# Shaping a minibinder against a YubB ferredoxin-like protein

A tyrosine on a strand near the target's N-terminus offered a binder both a backbone to pair with and a ring to lean against. The target was a YubB ferredoxin-like domain-containing protein from Sphingomonadales, possibly a single domain of it.

Target sequence: MADYYTQGSFAFTCSHAEMALIEEAFQASHDLENGDTPSQPTPEFLAAFPPTSPDDPWSGFVTLFDDPEFPSFGVEFEGGNTLDQPGVSTVSMWSMIDFQPAALAALIHRCCQETVRQAPIGFEFGFSCSRARRDGFGGGWCAVFADRIEIETTRQALSLALEGGIL

Starting minibinder, 87 residues: ESRAARQVMEDDNGNRAVLRARKSDEDDGTTIYFRLTVDEDGREKRLERTIFIDRDGNVTIEELRSDDYDFDRNFDWDRIYRFLRRI

Computed backbone of the complex, before any changes:
């Protein structure tokens, strides 16, 4: 039996308002993942994650995840004020086991529009395995722009290189 | 106090599987709900169990769902239960 890990560690800056949305999203994720009902969402949260069902204010938010019954970003996170730049928060996110790149990219895209309009936010991630499985290793990156998310993996890049590598 | 975790694994047949769990500590003991899903040739097979560990350490396991797959033979349950306790 082998275990598979997705790993990452990154940081970025955002506004205090964007940090508050991220904090609300992590609290909602934690509550929902544990089978608890979160507190009533803020109007800003509902604007960032519009419900897909009128009876469920969380129905839009849970679409970020591959399993809506276990809406996990898979990371620890930490945020705080930057002493060097008033009005700016620093956000750090990391995991050695269950880093969720697609959900995190979507979180940043929905919560950090003011920041990504000025400059995109990107991060890398890795795959590893407890055994030397052929497809157990690799990684990729995400880049979050105001109008799109780009996700690329080392497997995709290798496949393209091999298709062109006849030359 | 409640905690949750997710672990991606490979079973003994080489099938991809995902373990998802919730753990809740209460005055009378600890409850762990978990769901183990296996991708067998494109088909999802699910096992769901609740584990209760009382204050004396006695363990009760209730099976909520078991699809047609040999979960008991194809997984290392000592490793799985160690993971669930560590949450």
């Amino acid at each position: 039996m082998a275990d598979y890990y997705t790993q990452g560690s990154f940081a970025f800056t955002c506004s205090h308002a964007e940090m508050a949305l991220i904090e609300e999203a992590f609290q909602a994720s934690h509550d929902l993942e544990n089978g608890d009902t979160p507190s009533q969402p803020t109007p800003e949260f509902l604007a960032a994650f519009p419900p897909t069902s009128p009876d469920d204010p969380w129905s839009g938010f849970v679409t970020l995840f591959d399993d809506p019954e276990f809406p996990s970003f898979g990371v620890e996170f930490e945020g705080g004020n930057t002493l060097d730049q008033p009005g700016v928060s620093t956000v750090s996110m990391w995991s050695m086991i269950d880093f969720q790149p697609a959900a995190l990219a979507a979180l940043i895209h929905r919560c950090c529009q003011e920041t990504v309009r000025q400059a995109p936010i990107g991060f890398e991630f890795g795959f590893s395995c407890s055994r030397a499985r052929r497809d157990g290793f690799g990684g990729g990156w995400c880049a979050v722009f105001a109008d799109r998310i780009e996700i690329e993996t080392t497997r995709q890049a290798l496949s393209l290189a091999l298709e062109g590598g006849i030359l | 106090e409640s905690r949750a975790a997710r672990q991606v694994m490979e079973d003994d047949n080489g099938n991809r599987a995902v373990l998802r769990a919730r753990k809740s500590d209460e005055d009378d003991g600890t409850t762990i709900y978990f769901r183990l899903t296996v991708d067998e040739d494109g088909r999802e097979k699910r096992l769901e169990r609740t584990i209760f560990i009382d204050r004396d350490g006695n363990v009760t396991i209730e099976e909520l769902r078991s699809d047609d797959y040999d979960f008991d033979r194809n997984f290392d349950w000592d490793r799985i239960y160690r993971f669930l306790r560590r949450i």

The binder's first strand paired with that tyrosine, Y4, and with target A2, while arginines on its next strands faced target F70 and the acidic D66, D67 and E69. All structures and binding effects here were model predictions, and experiments might show otherwise. Each mutant was made from the best design so far, called the reference, and compared with it.

## 1. E1R, D12L and R79Y

In the binder's loops, E1 had no stable partner and D12 grazed target M1. R79, on the helix, lay against target M1, hydrogen-bonded to its backbone and formed a salt bridge with target D3.

The mutant ranked better and became the reference. L12 now packed against target M1, and Y79 hydrogen-bonded to target D3. Leucine probably suited the nonpolar methionine better than aspartate had, though no change was tested alone.

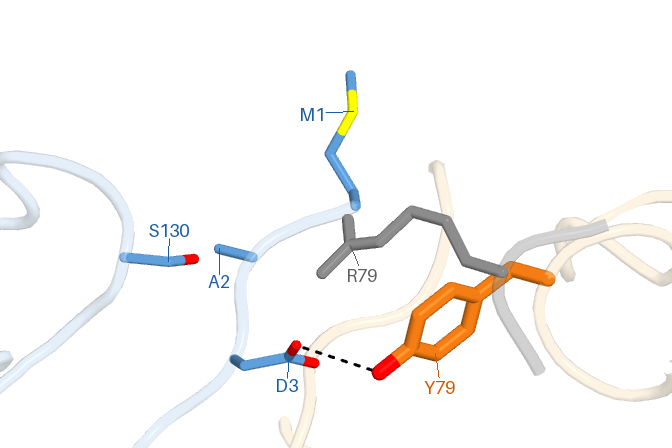
R79Y near target M1, A2 and D3, with the old side chain gray, the new one orange and target residues blue. The close-ups each come from a single predicted structure, whose polar contacts are dashed; a bond that most other predictions lack is treated as absent in the text.

## 2. S2Q, M9R and A21L

Binder S2, in the opening loop, rested on target N34. M9 on strand 1 brushed target A2, D3 and Y4, and A21 on strand 2 hardly reached target F70.

Computed binding went down, and the changes were dropped. R9 formed a salt bridge with target D3, while binder Y79 lost its hydrogen bond there. Competition for D3 may have contributed, but the other changes could not be excluded.

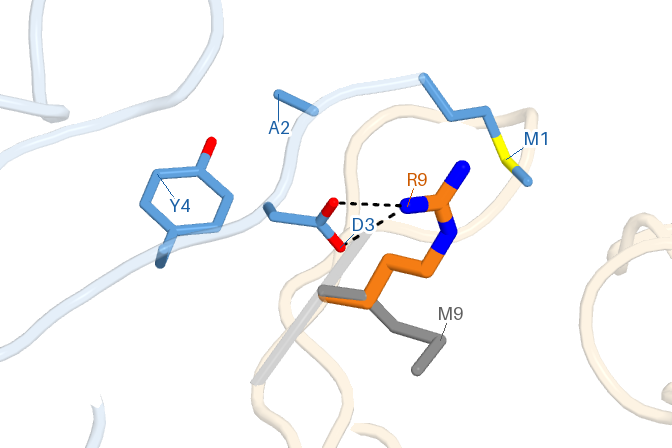
M9R beside target M1, A2, D3 and Y4.

## 3. R16F

Binder R16, on strand 2, lay against target Y4.

With phenylalanine there, the design ranked far worse, and the model could not place it reliably. An aromatic ring apparently could not replace arginine's charge or flexible reach beside the tyrosine.

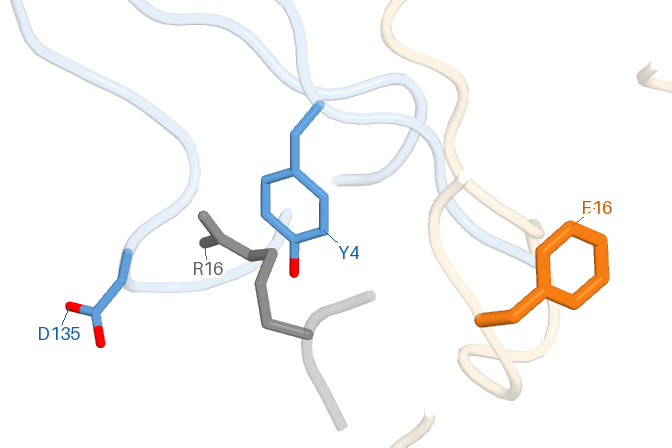
R16F laid onto the reference pose, with target Y4 and D135.

## 4. V8I, E10D and Y33W

On strand 1, binder V8 and E10 paired with the backbones of target Y4 and A2. E10 also hydrogen-bonded to Y4 and formed a salt bridge with target R133. Binder Y33, on strand 3, touched target F70.

The predicted effect was strongly negative, leaving no dependable complex. The shorter aspartate may have fallen short of E10's partners, although either bulkier residue could also have interfered.

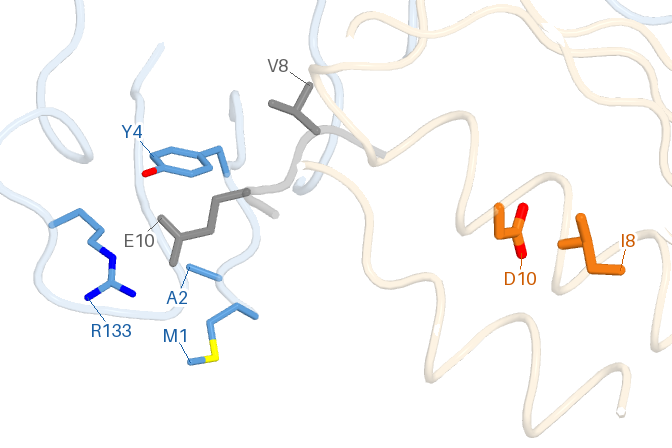
E10D and V8I laid onto the reference pose, near target A2, Y4 and R133.

## 5. V8A

Besides pairing backbones with target Y4, binder V8 packed against that residue.

Alanine was expected to help, and this mutant became the reference. A8 preserved the pairing and packing. Elsewhere, binder R16 gained a salt bridge and hydrogen bond with target D135, while binder R6 lost its hold on target D98 and Q100. The sheet may have settled differently, since the contacts at position 8 did not explain the gain.

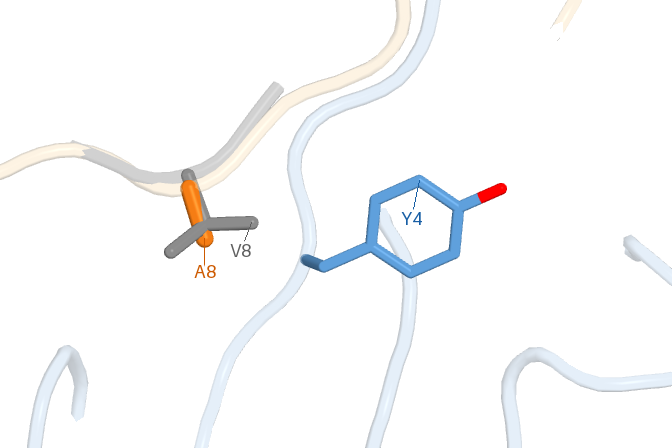
V8A next to target Y4.

## 6. R6F, M9Q and R22N

On strand 1, binder R6 only skimmed target D66, D98 and Q100, as M9 did the target's N-terminal strand. Binder R22, on strand 2, hydrogen-bonded to the backbones of target E33 and E69 and touched N34, G35 and F70.

By the model, this mutant was far less likely to bind, and its placement was uncertain. Losing either arginine near an acidic surface could have mattered, but the cause was not isolated.

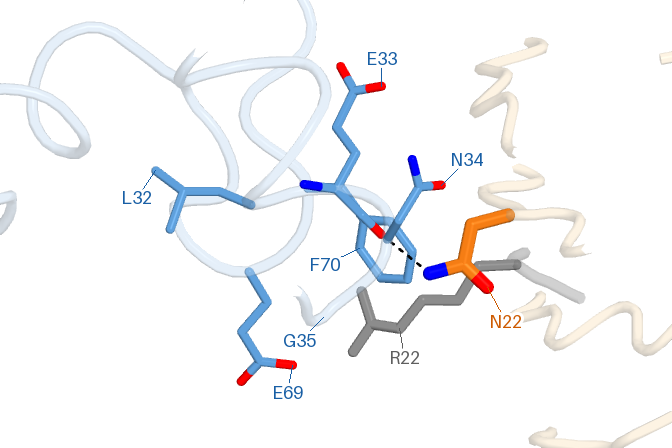
R22N among target E33, N34, G35, E69 and F70.

## 7. R20S

From strand 2, binder R20 formed salt bridges with target D66 and D67 and lay against D67 and F70.

Computed binding fell sharply, with no trustworthy pose. Serine, short and neutral, presumably supplied neither the charge pairing nor the packing.

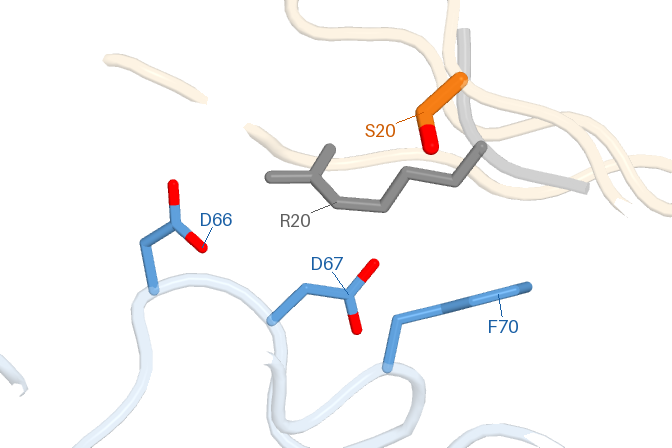
R20S laid onto the reference pose, with target D66, D67 and F70.

## 8. D78R

Binder D78 sat on the helix without a lasting target contact.

Reversing its charge left the ranking about the same, so the reference stayed. R78 found no partner either, which probably explained the indifference.

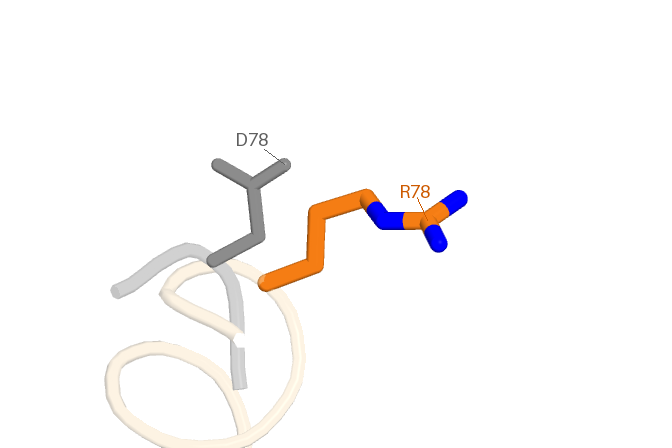
D78R, with no target residue close enough to draw.

## 9. E63V

Binder E63, on strand 5, lay outside the interface.

The predicted effect was neutral, and the change was not kept. Valine also made no steady contact, suggesting that this position mattered little to recognition.

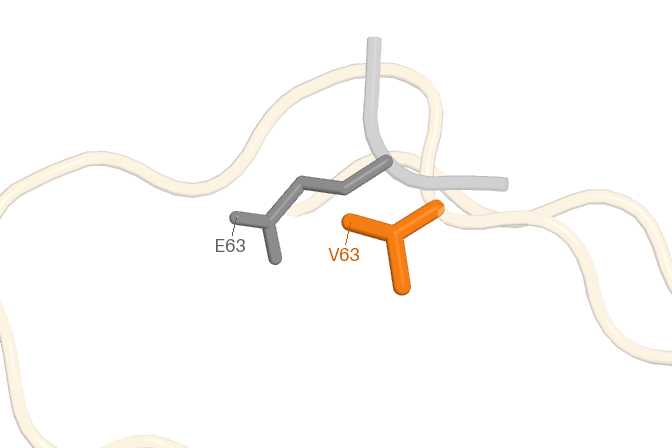
E63V, with no target residue within drawing range.

## 10. R3H, A8Y and R22N

In the opening loop, the backbone of binder R3 hydrogen-bonded to target N34. Binder A8 paired with target Y4, and R22 spanned the backbones of target E33 and E69.

The mutant ranked about level and was not adopted. H3 only grazed target N34, N22 hydrogen-bonded to it, and Y8 kept the strand pairing. Target F70 lost binder Y33 but gained binder A4 and R6, perhaps in compensation. R22 was thus replaceable in this setting, and position 8 did not strictly require a small residue.

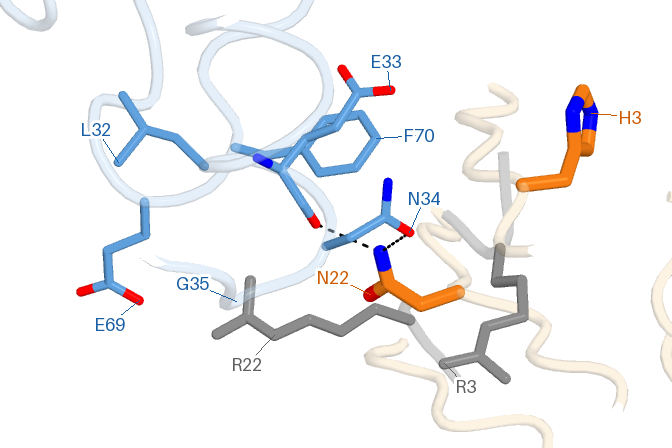
R22N and R3H near target E33, N34, E69 and F70.

## 11. R20K

Binder R20 paired its charge with target D66 and D67 and leaned on target F70.

With lysine, computed binding was essentially unchanged, and arginine stayed. K20 retained the packing and the salt bridge to target D67, though not to D66. Set beside serine, this suggested that a long, positive side chain was what counted.

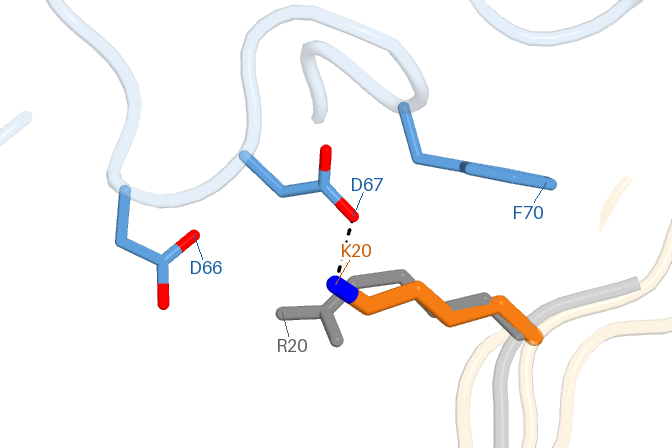
R20K beside target D66, D67 and F70.

## 12. A4R, Q7K and R35Y

On strand 1, binder A4 touched target E33 and Q7 touched target D3. Binder R35, on strand 3, formed salt bridges with target D67 and E69 and lay against E69 and F70.

Together the changes were expected neither to help nor to hurt, and none was kept. R4 and K7 formed salt bridges with target E33 and D3 respectively, and Y35 hydrogen-bonded to target D67. Those gains may have been offset by the loss of R35's charge pairing and of packing around target F70.

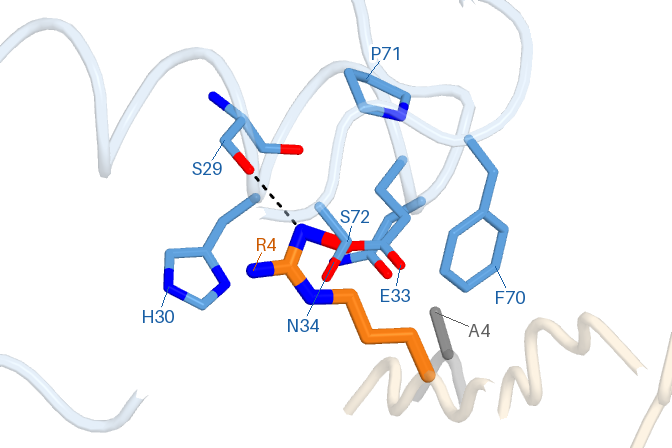
A4R near target S29, H30, E33 and F70.

## 13. R16V

By now, binder R16 both rested on target Y4 and engaged target D135, despite the like charge of target R155 nearby.

Valine was expected to hurt greatly, and no convincing complex emerged. As with phenylalanine, a hydrophobic replacement seemed unable to serve a site that combined a ring with an acid.

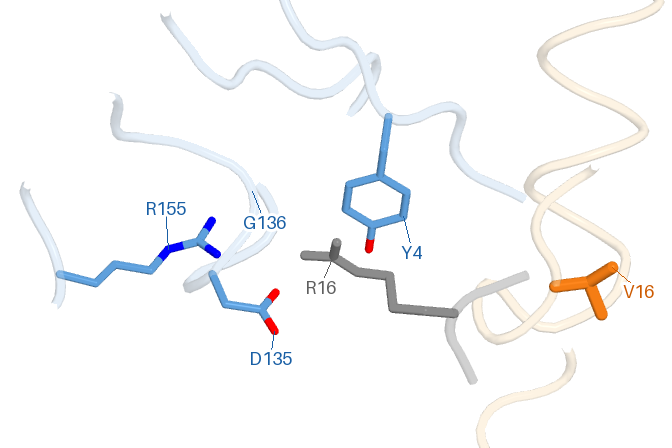
R16V laid onto the reference pose, with target Y4, D135, G136 and R155.

## 14. R3H

Binder R3 reached target N34 through its own backbone.

Histidine alone made no clear difference to the ranking, and the reference stood. H3 scarcely met N34, so that hydrogen bond probably contributed little.

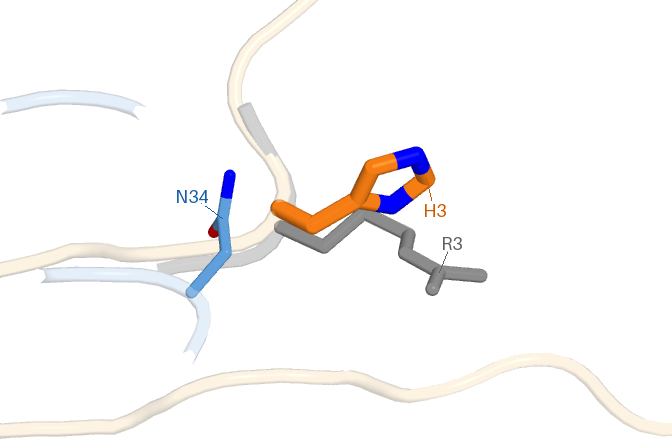
R3H beside target N34.

## 15. E10M

Binder E10 paired with target A2, packed against target M1, A2 and Y4, and made polar links to target Y4 and R133.

The mutant ranked far worse and could not be docked with confidence. Methionine offered length without a carboxylate, which implicated the salt bridge to R133 and the hydrogen bond to Y4.

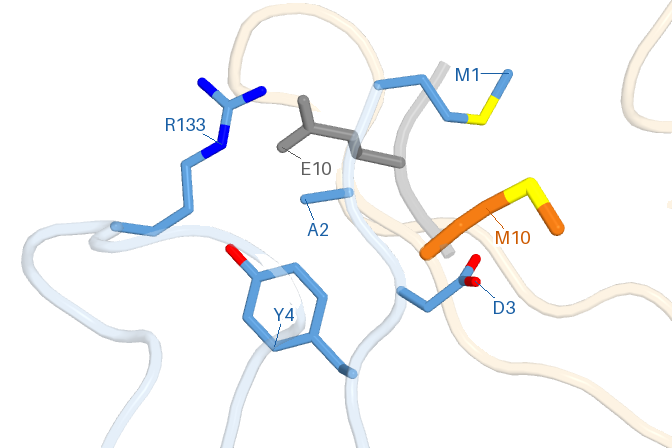
E10M among target M1, A2, Y4 and R133.

## 16. S2L, Q7N and D78R

Binder S2 lightly brushed target H30 and N34, Q7 rested on target D3, and D78 had no steady partner.

Computed binding went up, and all three changes entered the reference. L2 packed against H30 and E33 on the target's helix and made a backbone hydrogen bond to H30. N7 hydrogen-bonded to target D3, binder R1 reached target N34, and binder R3 gained a salt bridge with target D36. Leucine may have anchored the loop. Because D78R had been neutral alone, S2L, Q7N or both were the likelier cause.

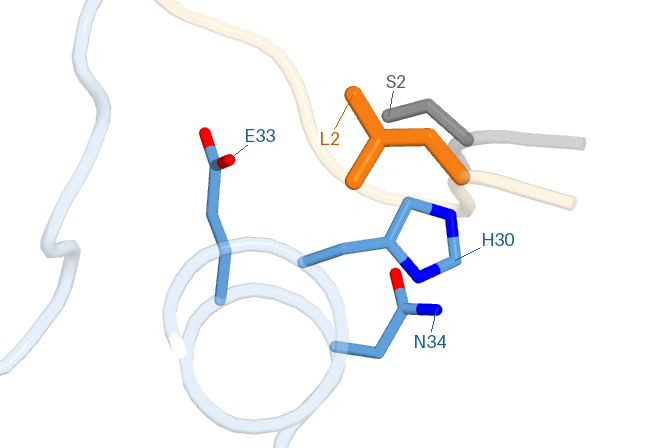
S2L with target H30, E33 and N34.

## 17. R6Q, R20F and A21L

In this reference, binder R6 again formed a salt bridge with target D98. Binder R20 held target D66, D67 and F70, while A21 hardly touched F70.

The model judged this mutant much less likely to bind and found no reliable arrangement. Removing the charge at position 20 was a plausible cause, consistent with serine and lysine there, but the other changes may have contributed.

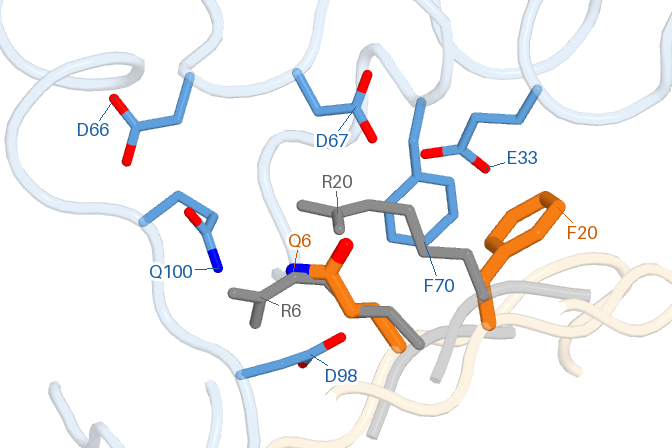
R20F and R6Q near target D66, D67, F70 and D98.

## 18. R3T, A8H and D11W

Binder R3 engaged target N34 and D36, A8 paired with target Y4, and D11, on strand 1, grazed target M1.

The predicted effect was large and negative, and the pose was too uncertain to read. Losing the link to D36 or disturbing the paired strand could have been responsible. Bulk at position 8 was a weak explanation by itself, since tyrosine had been tolerated.

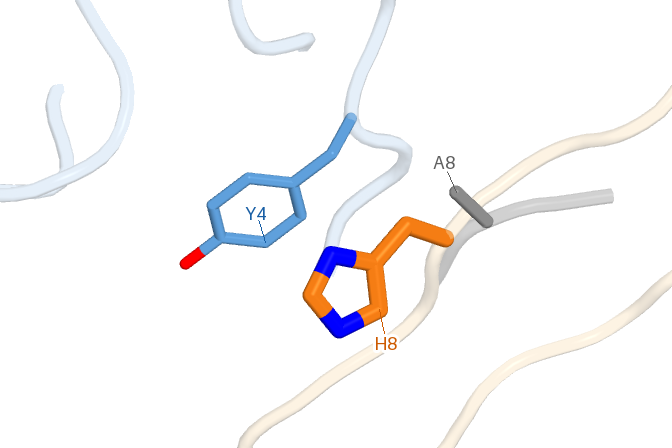
A8H next to target Y4.

## The resulting design and what the target wanted

Mutant 16 was the best overall and ranked far better than the start, with a confidently predicted interface. It carried E1R, S2L, Q7N, V8A, D12L, D78R and R79Y.

Final sequence: RLRAARNAMEDLNGNRAVLRARKSDEDDGTTIYFRLTVDEDGREKRLERTIFIDRDGNVTIEELRSDDYDFDRNFDWRYIYRFLRRI

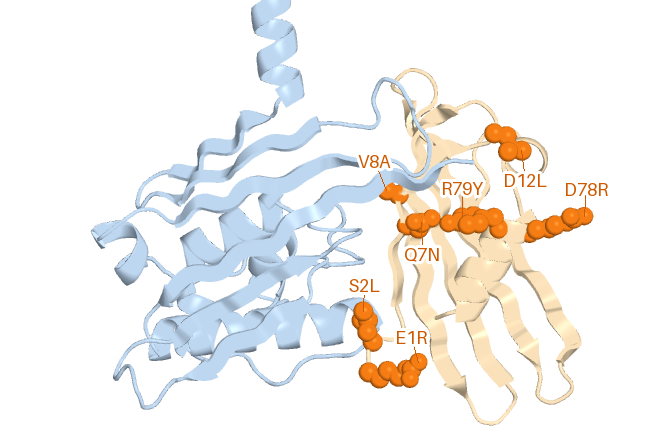
The final complex, with the target pale blue, the binder pale orange and side chains that differ from the start as orange spheres.

The predictions favored a binder strand paired with target A2 and Y4, supported by long, charged side chains. The clearest preferences were glutamate at binder position 10 for target Y4 and R133, arginine at 16 for target Y4 and D135, and arginine or lysine at 20 for target D67 and F70. At position 8, alanine was preferred to valine.

Around that core, the favored designs placed L12 and Y79 by target M1, N7 by target D3, and L2 against target H30 and E33, although these arrived only in groups of changes. Binder positions 63 and 78 were indifferent to the changes tried, and new salt bridges brought no net gain when other contacts were lost. Above all, the predictions argued against uncharged replacements at positions 10, 16 and 20, even ones large enough to fill the space.